# Fitting a nanobody to a C-type lysozyme inhibitor domain

This site asks a binder to cover hydrophobic side chains, satisfy the backbone along a strand edge, and accommodate an arginine and a glutamate lying close together. It belongs to a C-type lysozyme inhibitor domain-containing protein from Bacteroidota. Every structure and binding effect described here is computed rather than measured.

Target sequence: MFASVASAQLSPKGADKDKHGCKGSAGYTFSVIKNDCVRIFEEKIQLKEVDNKKSYISNAAVILSEDGKKAEIFLPSSDGSLVLDKLASKKAVVYKKGQYTLTKNKNAYTLKLANKVVFKS

Starting nanobody: EVQLVESGGGLVQPGGSLTLSCAASGFTFPIGLMAWYRQAPGKKRELVAGVFLDGDTTYMDSVKGRFTISRDNAKNSVYLQMNSLRAEDTAVYYCAATPLRNLLRYYWGQGTLVTVSS

Folding the sequences together gives this model.
């Protein structure tokens, strides 16, 4: 295997590193909030899909910004991540972007798509 | 049919050792992550150790230096050598595997119980 010689211009996309330099074969993907490559299965906040497949369970992972004002979600159905902004409400901790709503209640998380719960911790 | 079958659990005294094994079958795609998770009663399932197709490993802090994960890609098997076991290591241990191209899609085994008690 001589991938090193062809890597400058002709490296296969997704074969060794993504456009952010993250090595997918070692489990790395890019985090916008951390501005770095992370291994998403090591992240503390993991949500399970509520409609399970029989042979596997899909997860969503969440990274919160240090100031708590943003939540980055990683979905099994999408490449990359989505960054949600915290709403100004004082009654609940809620992050939103488009039709996605992430609600935090103490240490429990619920992710909704268009008002339907799709993942929860 | 995808299957993950764990073995090696049991009762052991504090300070003792166990080796967990997991054999994966029925996968028609490359397996990226093979990992061991554990779940104690009333607690969330947590990652103990993982190993990727290229041999790179990760461990939770509390098991570093005591547990060693290894993988045999020819047999699609993953092993967890557990040394210097403590009471807090008591849990059901689950084998997990994810496709190389989707590390959020988890296939799980049925679990094997490890009890560390005098």
């Amino acid at each position: 295997m001589f991938a090193s010689v062809a890597s400058a211009q002709l490296s296969p996309k997704g074969a060794d590193k993504d456009k952010h330099g993250c090595k997918g074969s070692a489990g790395y993907t890019f985090s916008v909030i951390k501005n770095d490559c992370v291994r998403i299965f090591e992240e503390k906040i993991q949500l399970k899909e509520v409609d399970n497949k029989k042979s596997y369970i899909s997860n969503a992972a969440v990274i919160l910004s240090e100031d708590g004002k943003k939540a980055e979600i990683f979905l099994p159905s999408s490449d990359g991540s989505l960054v949600l902004d915290k709403l100004a409400s004082k009654k609940a901790v809620v992050y939103k972007k488009g039709q996605y709503t992430l609600t935090k209640n103490k240490n429990a998380y619920t992710l909704k798509l268009a008002n339907k719960v799709v993942f929860k911790s | 049919e995808v299957q993950l079958v764990e073995s090696g659990g049991g009762l052991v005294q504090p300070g003792g050792s166990l080796t967990l094994s997991c054999a994966a079958s029925g996968f028609t795609f490359p397996i990226g992550l093979m990992a061991w998770y554990r779940q104690a009663p009333g607690k969330k399932r947590e990652l103990v150790a993982g190993v990727f197709l290229d041999g790179d490993t990760t461990y939770m802090d509390s098991v570093k230096g005591r547990f060693t994960i290894s993988r045999d890609n020819a047999k699609n098997s993953v092993y967890l050598q557990m040394n210097s076991l403590r009471a807090e290591d008591t849990a059901v241990y689950y084998c997990a595997a994810t496709p190389l191209r989707n590390l959020l899609r988890y296939y799980w085994g049925q679990g094997t119980l490890v009890t560390v008690s005098s």

Numbering is sequential along each chain. At the start, the nanobody's CDR2 faces target R39, F41 and E42, while CDR3 forms backbone hydrogen bonds with target I57 and N59. Each mutant is made from the parent sequence, meaning the best design so far, and compared with it.

## D54->Y + D56->W + T58->N + Y106->W

Predicted binding with D54->Y + D56->W + T58->N + Y106->W improves. In CDR2, W56 trades a salt bridge to target R39 for packing across R39, F41 and E42. Binder N58 loses threonine's hydrogen bond to target E42, and position 54 stays peripheral. In CDR3, W106 keeps the backbone bond to target I57 and reaches F41. Better burial of that phenylalanine may outweigh the polar losses, though no mutation is isolated. All four carry forward.

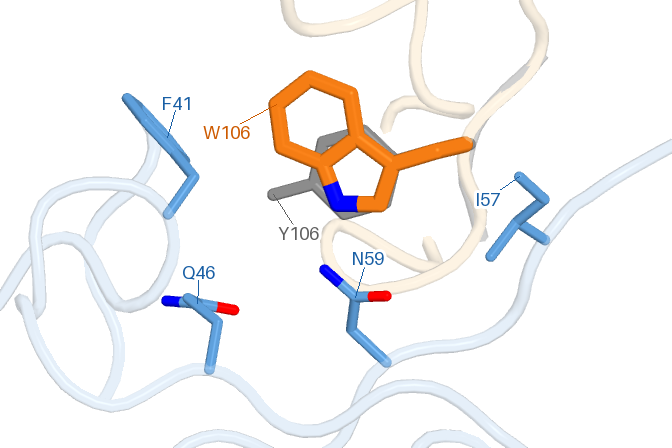
Y106->W beside target F41, I57 and N59, with the old side chain gray, the new one orange and target residues blue. Each close-up shows one of several predicted models, with close polar atoms joined by dashes; the discussion ignores those that don't recur across predictions.

## W56->S + N102->R + R105->I

In the W56->S + N102->R + R105->I mutant, the binder's modelled hold is weaker. S56 only grazes target R39, and CDR3's R102 loses the hydrogen bond to the backbone of target P76. Binder I105 adds contact with target S58 and P76, apparently too little to compensate.

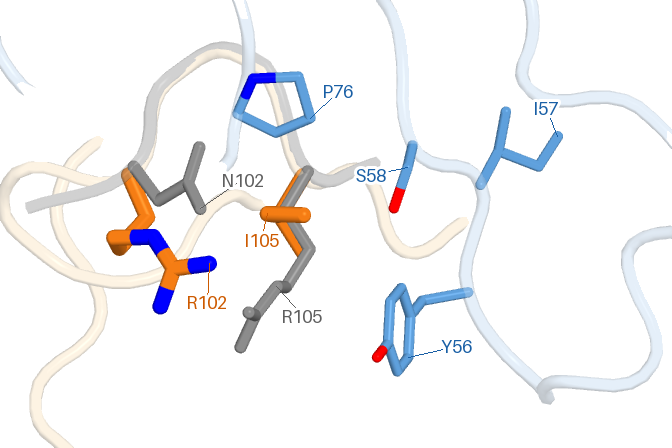
R105->I + N102->R near target Y56, S58 and P76.

## W56->S + L103->P + R105->V + W106->Y

With W56->S + L103->P + R105->V + W106->Y, the binder is predicted to underperform the parent sequence. S56 hydrogen-bonds to target R39 and V105 still meets target Y56. However, P103 gives up leucine's contacts with target G27, I40 and F41, and binder Y106 no longer reaches F41, so thinner hydrophobic coverage is a plausible cause.

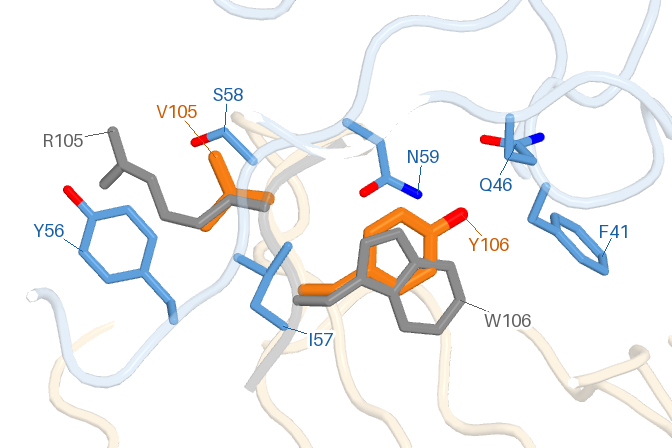
W106->Y + R105->V near target F41, Y56, I57 and N59.

## Y54->D + N58->K + R105->I

In this model, Y54->D + N58->K + R105->I appears to leave the binder better at binding. The restored D54 forms a salt bridge with target R39, and K58 forms another with target E42, giving each charge a complementary partner. I105 extends arginine's contact with target Y56 to S58 and P76. The credit cannot be divided, and all three enter the parent sequence.

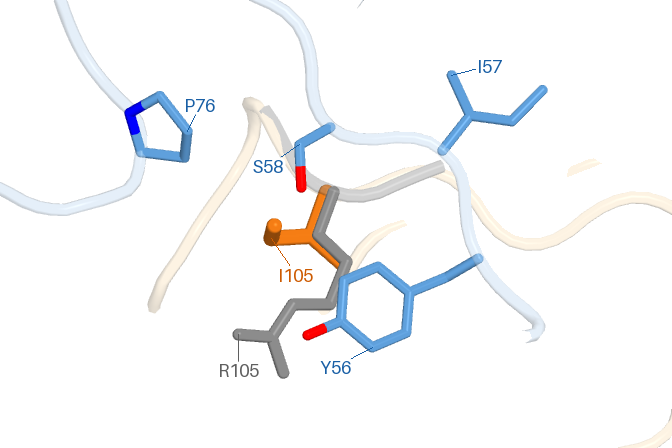
R105->I beside target Y56, S58 and P76.

## L33->I + L100->D + L103->F + Y107->F

Under L33->I + L100->D + L103->F + Y107->F, predicted binding is far worse. The three conservative mutations keep their partners, but CDR3's D100 loses leucine's contact with target S25. The pose shifts, and binder D54 loses its salt bridge to target R39. Which mutation moves the binder is unclear.

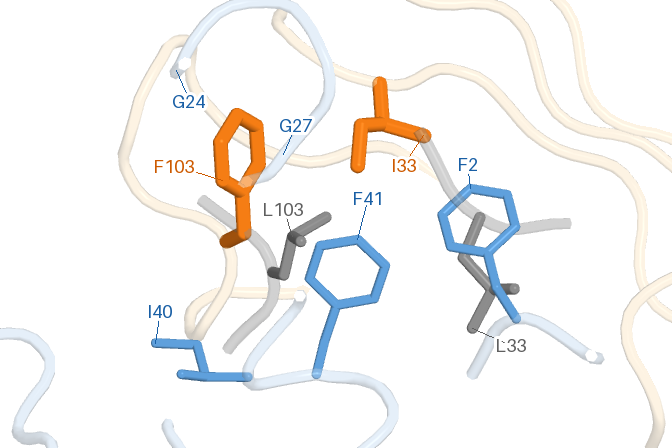
L103->F + L33->I near target G27, I40 and F41.

## W56->Y + L104->V + I105->F + Y107->L

Computed binding with W56->Y + L104->V + I105->F + Y107->L worsens sharply, and the binder cannot be placed reliably. In the parent sequence, L104 nestles among target I40, F74, L75 and P76, while binder I105 and Y107 meet target Y56. Reshaping these together may spoil the fit of CDR3.

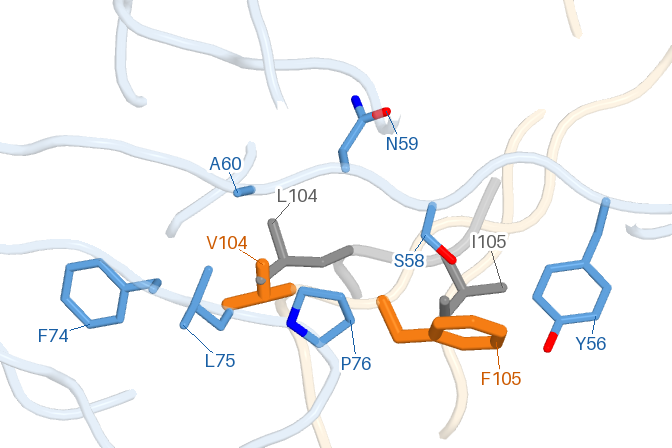
L104->V + I105->F near target Y56, N59, F74 and P76.

## W56->R + L100->H + N102->Y + Y107->E

In the W56->R + L100->H + N102->Y + Y107->E mutant, the predicted hold is far weaker. R56 would bring positive charge near target R39, and E107 would replace an aromatic contact with target Y56. With no dependable structure, both explanations remain conjecture.

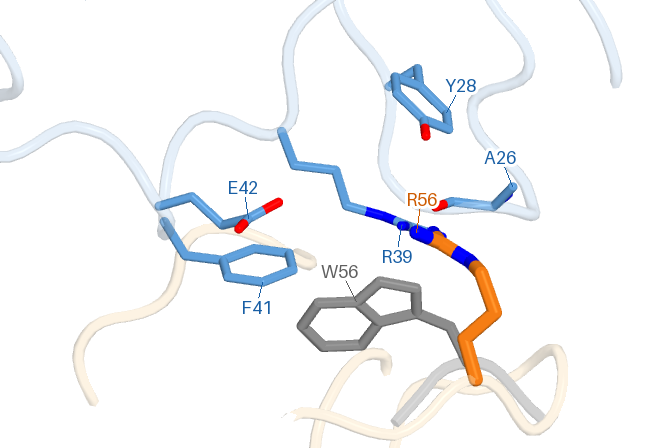
W56->R, laid onto the parent's pose, near target R39, F41 and E42.

## L33->F

With L33->F, the binder is expected to fall short of the parent sequence. This CDR1 position touches target F41 either way, but binder K58 loses its salt bridge, and binder D54 and W106 lose contact with target A26 and N59, respectively. The larger ring probably displaces its neighbours.

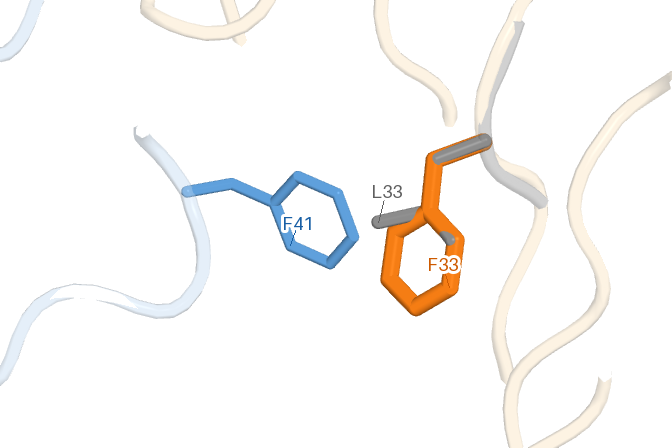
L33->F beside target F41.

## N102->E

In this model, N102->E leaves binding about the same. Asparagine hydrogen-bonds to the backbone of target P76, whereas glutamate bonds to the backbone and side chain of target S77. It looks like an even exchange of polar contacts, and the parent sequence keeps N102.

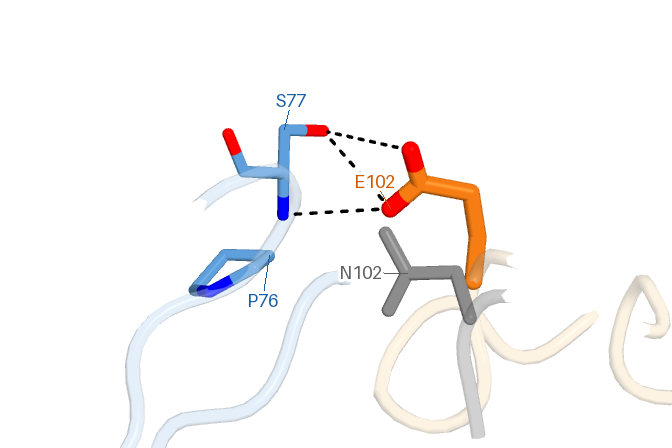
N102->E beside target P76 and S77.

## L104->V

Under L104->V, computed binding is far worse. Valine preserves the backbone bond to target N59 but no longer reaches I40, F74 or L75, and binder K58 loses its salt bridge. Backbone pairing alone seems insufficient when the side chain is too short for this hydrophobic pocket.

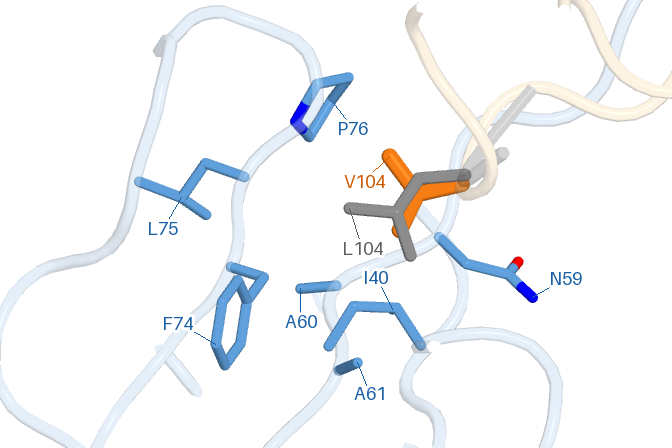
L104->V among target I40, N59, F74, L75 and P76.

## L100->I + L104->Y + I105->L

Predicted binding with L100->I + L104->Y + I105->L drops steeply. Y104 still reaches the pocket, but I100 only brushes target S25 and L105 loses target P76. CDR2 also loses contacts, including the K58 salt bridge. Tyrosine may be too bulky to let the binder settle, although it is not tested alone.

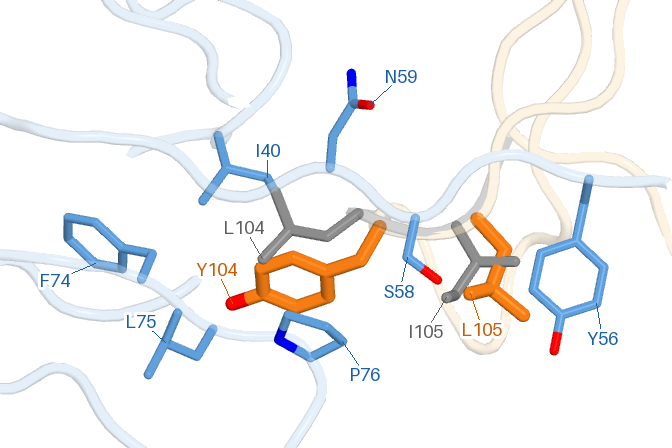
L104->Y + I105->L near target I40, Y56, F74 and P76.

## F52->G + L100->Y + Y107->R

In the F52->G + L100->Y + Y107->R mutant, the modelled hold is much weaker, with no trustworthy pose. Glycine removes the CDR2 ring that covers target A26, G27 and F41, and R107 replaces the ring against target Y56. Either loss could matter, as could the added bulk at binder position 100.

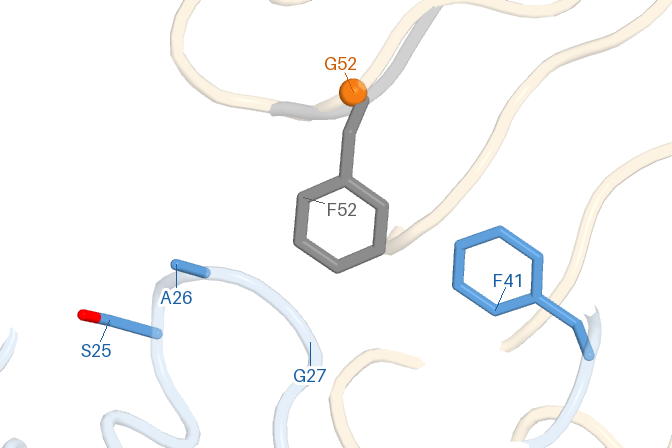
F52->G, laid onto the parent's pose, near target A26, G27 and F41.

## L33->P + W56->Y + K58->R + Y107->N

With L33->P + W56->Y + K58->R + Y107->N, the binder is predicted to fall far below the parent sequence. The original residues engage target R39, F41, E42 and Y56. Proline may distort the CDR1 backbone, but the placement is too uncertain to show which contacts fail.

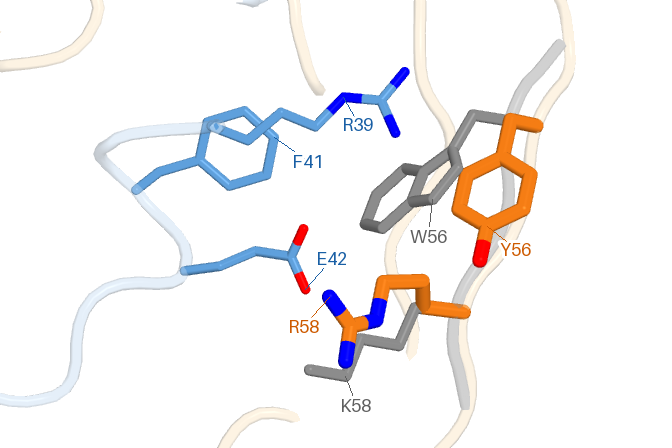
W56->Y + K58->R, laid onto the parent's pose, near target R39, F41 and E42.

## I105->N

In this model, I105->N appears to make the binder neither better nor worse. Asparagine still rests against target Y56 and replaces packing against S58 and P76 with a hydrogen bond to S58. That bond may repay the lost hydrophobic contact. I105 stays in the parent sequence.

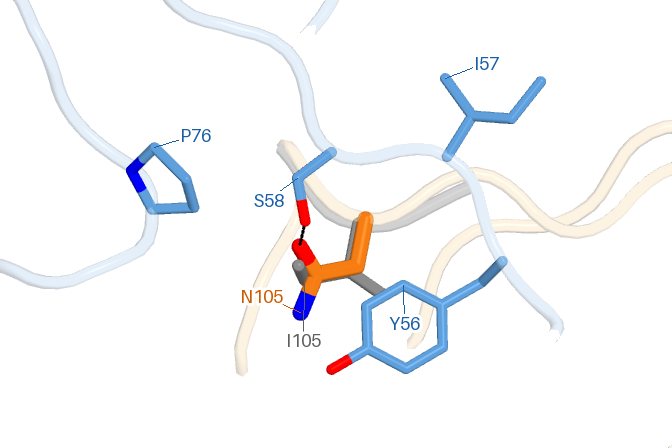
I105->N beside target Y56, S58 and P76.

## L103->P + I105->V + W106->Y

Under L103->P + I105->V + W106->Y, predicted binding is much worse. P103 touches target I40 instead of G27 and F41, V105 retains only target Y56, and Y106 keeps the strand pairing. Binder N102 loses its hydrogen bond and K58 its salt bridge, suggesting a disturbance beyond the mutated residues.

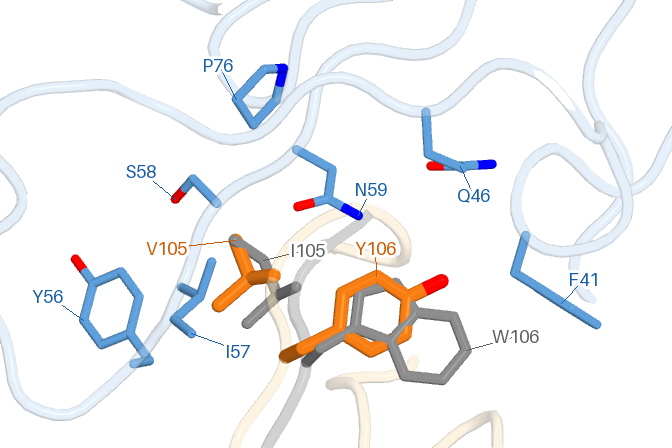
W106->Y + I105->V near target F41, Y56, N59 and P76.

## W56->S

Computed binding with W56->S improves. Serine exchanges tryptophan's broad packing for a hydrogen bond to target R39. Binder F52 now also meets R39, binder L53 and D54 form backbone bonds with target S25, and the D54 salt bridge moves from target R39 to K23. The small side chain seems to let CDR2 settle against this target loop. Its earlier appearances in weaker mutants came with other mutations and without binder D54 and K58, which may explain the difference. S56 carries forward.

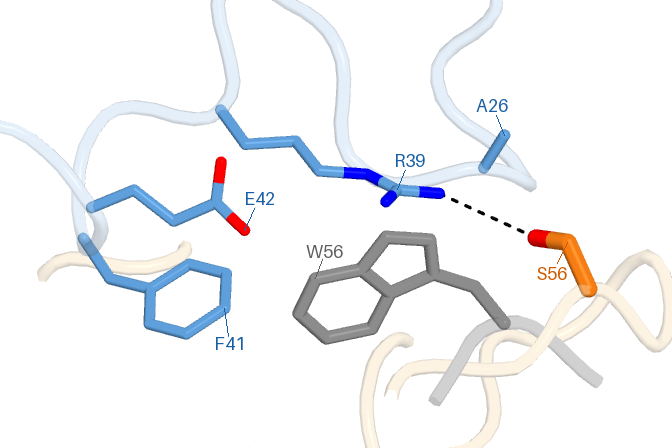
W56->S beside target A26, R39, F41 and E42.

## D54->Q + L104->T + Y107->W

In the D54->Q + L104->T + Y107->W mutant, the predicted hold is far weaker, and no reliable complex emerges. Q54 removes the charge paired with target K23, T104 offers the hydrophobic pocket a short polar group, and W107 enlarges the ring beside target Y56. The L104->V result makes threonine a likely contributor.

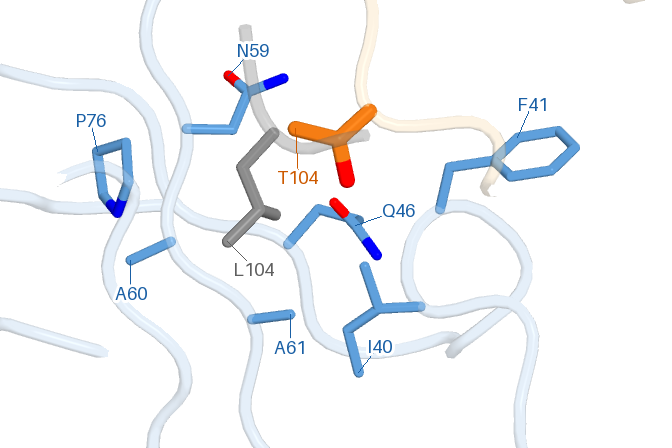
L104->T, laid onto the parent's pose, near target I40, N59, A60 and P76.

## F29->S + L103->P + W106->Y

With F29->S + L103->P + W106->Y, the binder is expected to underperform the parent sequence. CDR1 position 29 makes no lasting target contact in either form. P103 loses target G27 and F41, while Y106 trades target F41 for N59. Uncovering F41 on the CDR3 side may be the cost, but these two mutations are never separated.

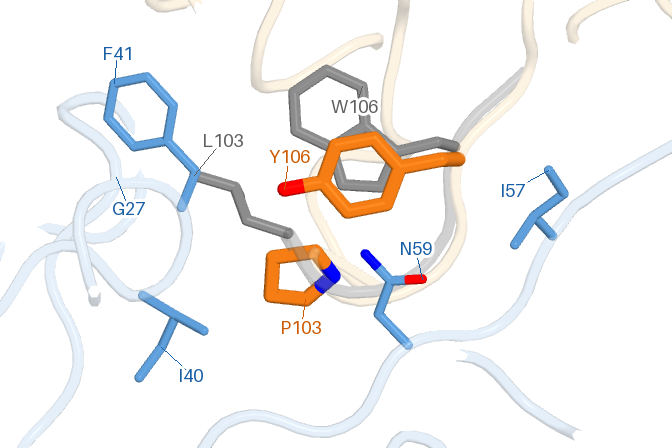
W106->Y + L103->P near target G27, F41, I57 and N59.

## What this target wants from a binder

The best design carries D56->S + T58->K + R105->I + Y106->W. It is predicted to bind far better than the start, with a confidently modelled interface.

Final sequence: EVQLVESGGGLVQPGGSLTLSCAASGFTFPIGLMAWYRQAPGKKRELVAGVFLDGSTKYMDSVKGRFTISRDNAKNSVYLQMNSLRAEDTAVYYCAATPLRNLLIWYWGQGTLVTVSS

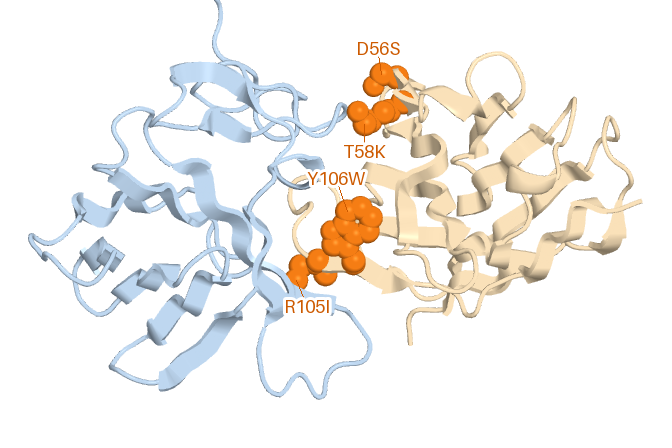
The final complex, with the target pale blue, the binder pale orange and side chains that differ from the start as orange spheres.

The predictions favor a CDR3 that pairs its backbone with target I57 and N59 and seats binder L104 among target I40, F74, L75 and P76. Around target F41, they favor leucines at binder positions 33 and 103 and the aromatic rings of F52 and W106. In CDR2, they favor complementary polar groups: D54 for target K23, a small S56 for target R39, and K58 for target E42. Binder position 102 accepts asparagine or glutamate, and 105 accepts isoleucine or asparagine.

The clearest things to avoid in the binder are shortening L104 and enlarging L33. The predictions also disfavor L103->P + W106->Y and the replacement of L100 or Y107, though that evidence comes only from combined mutations.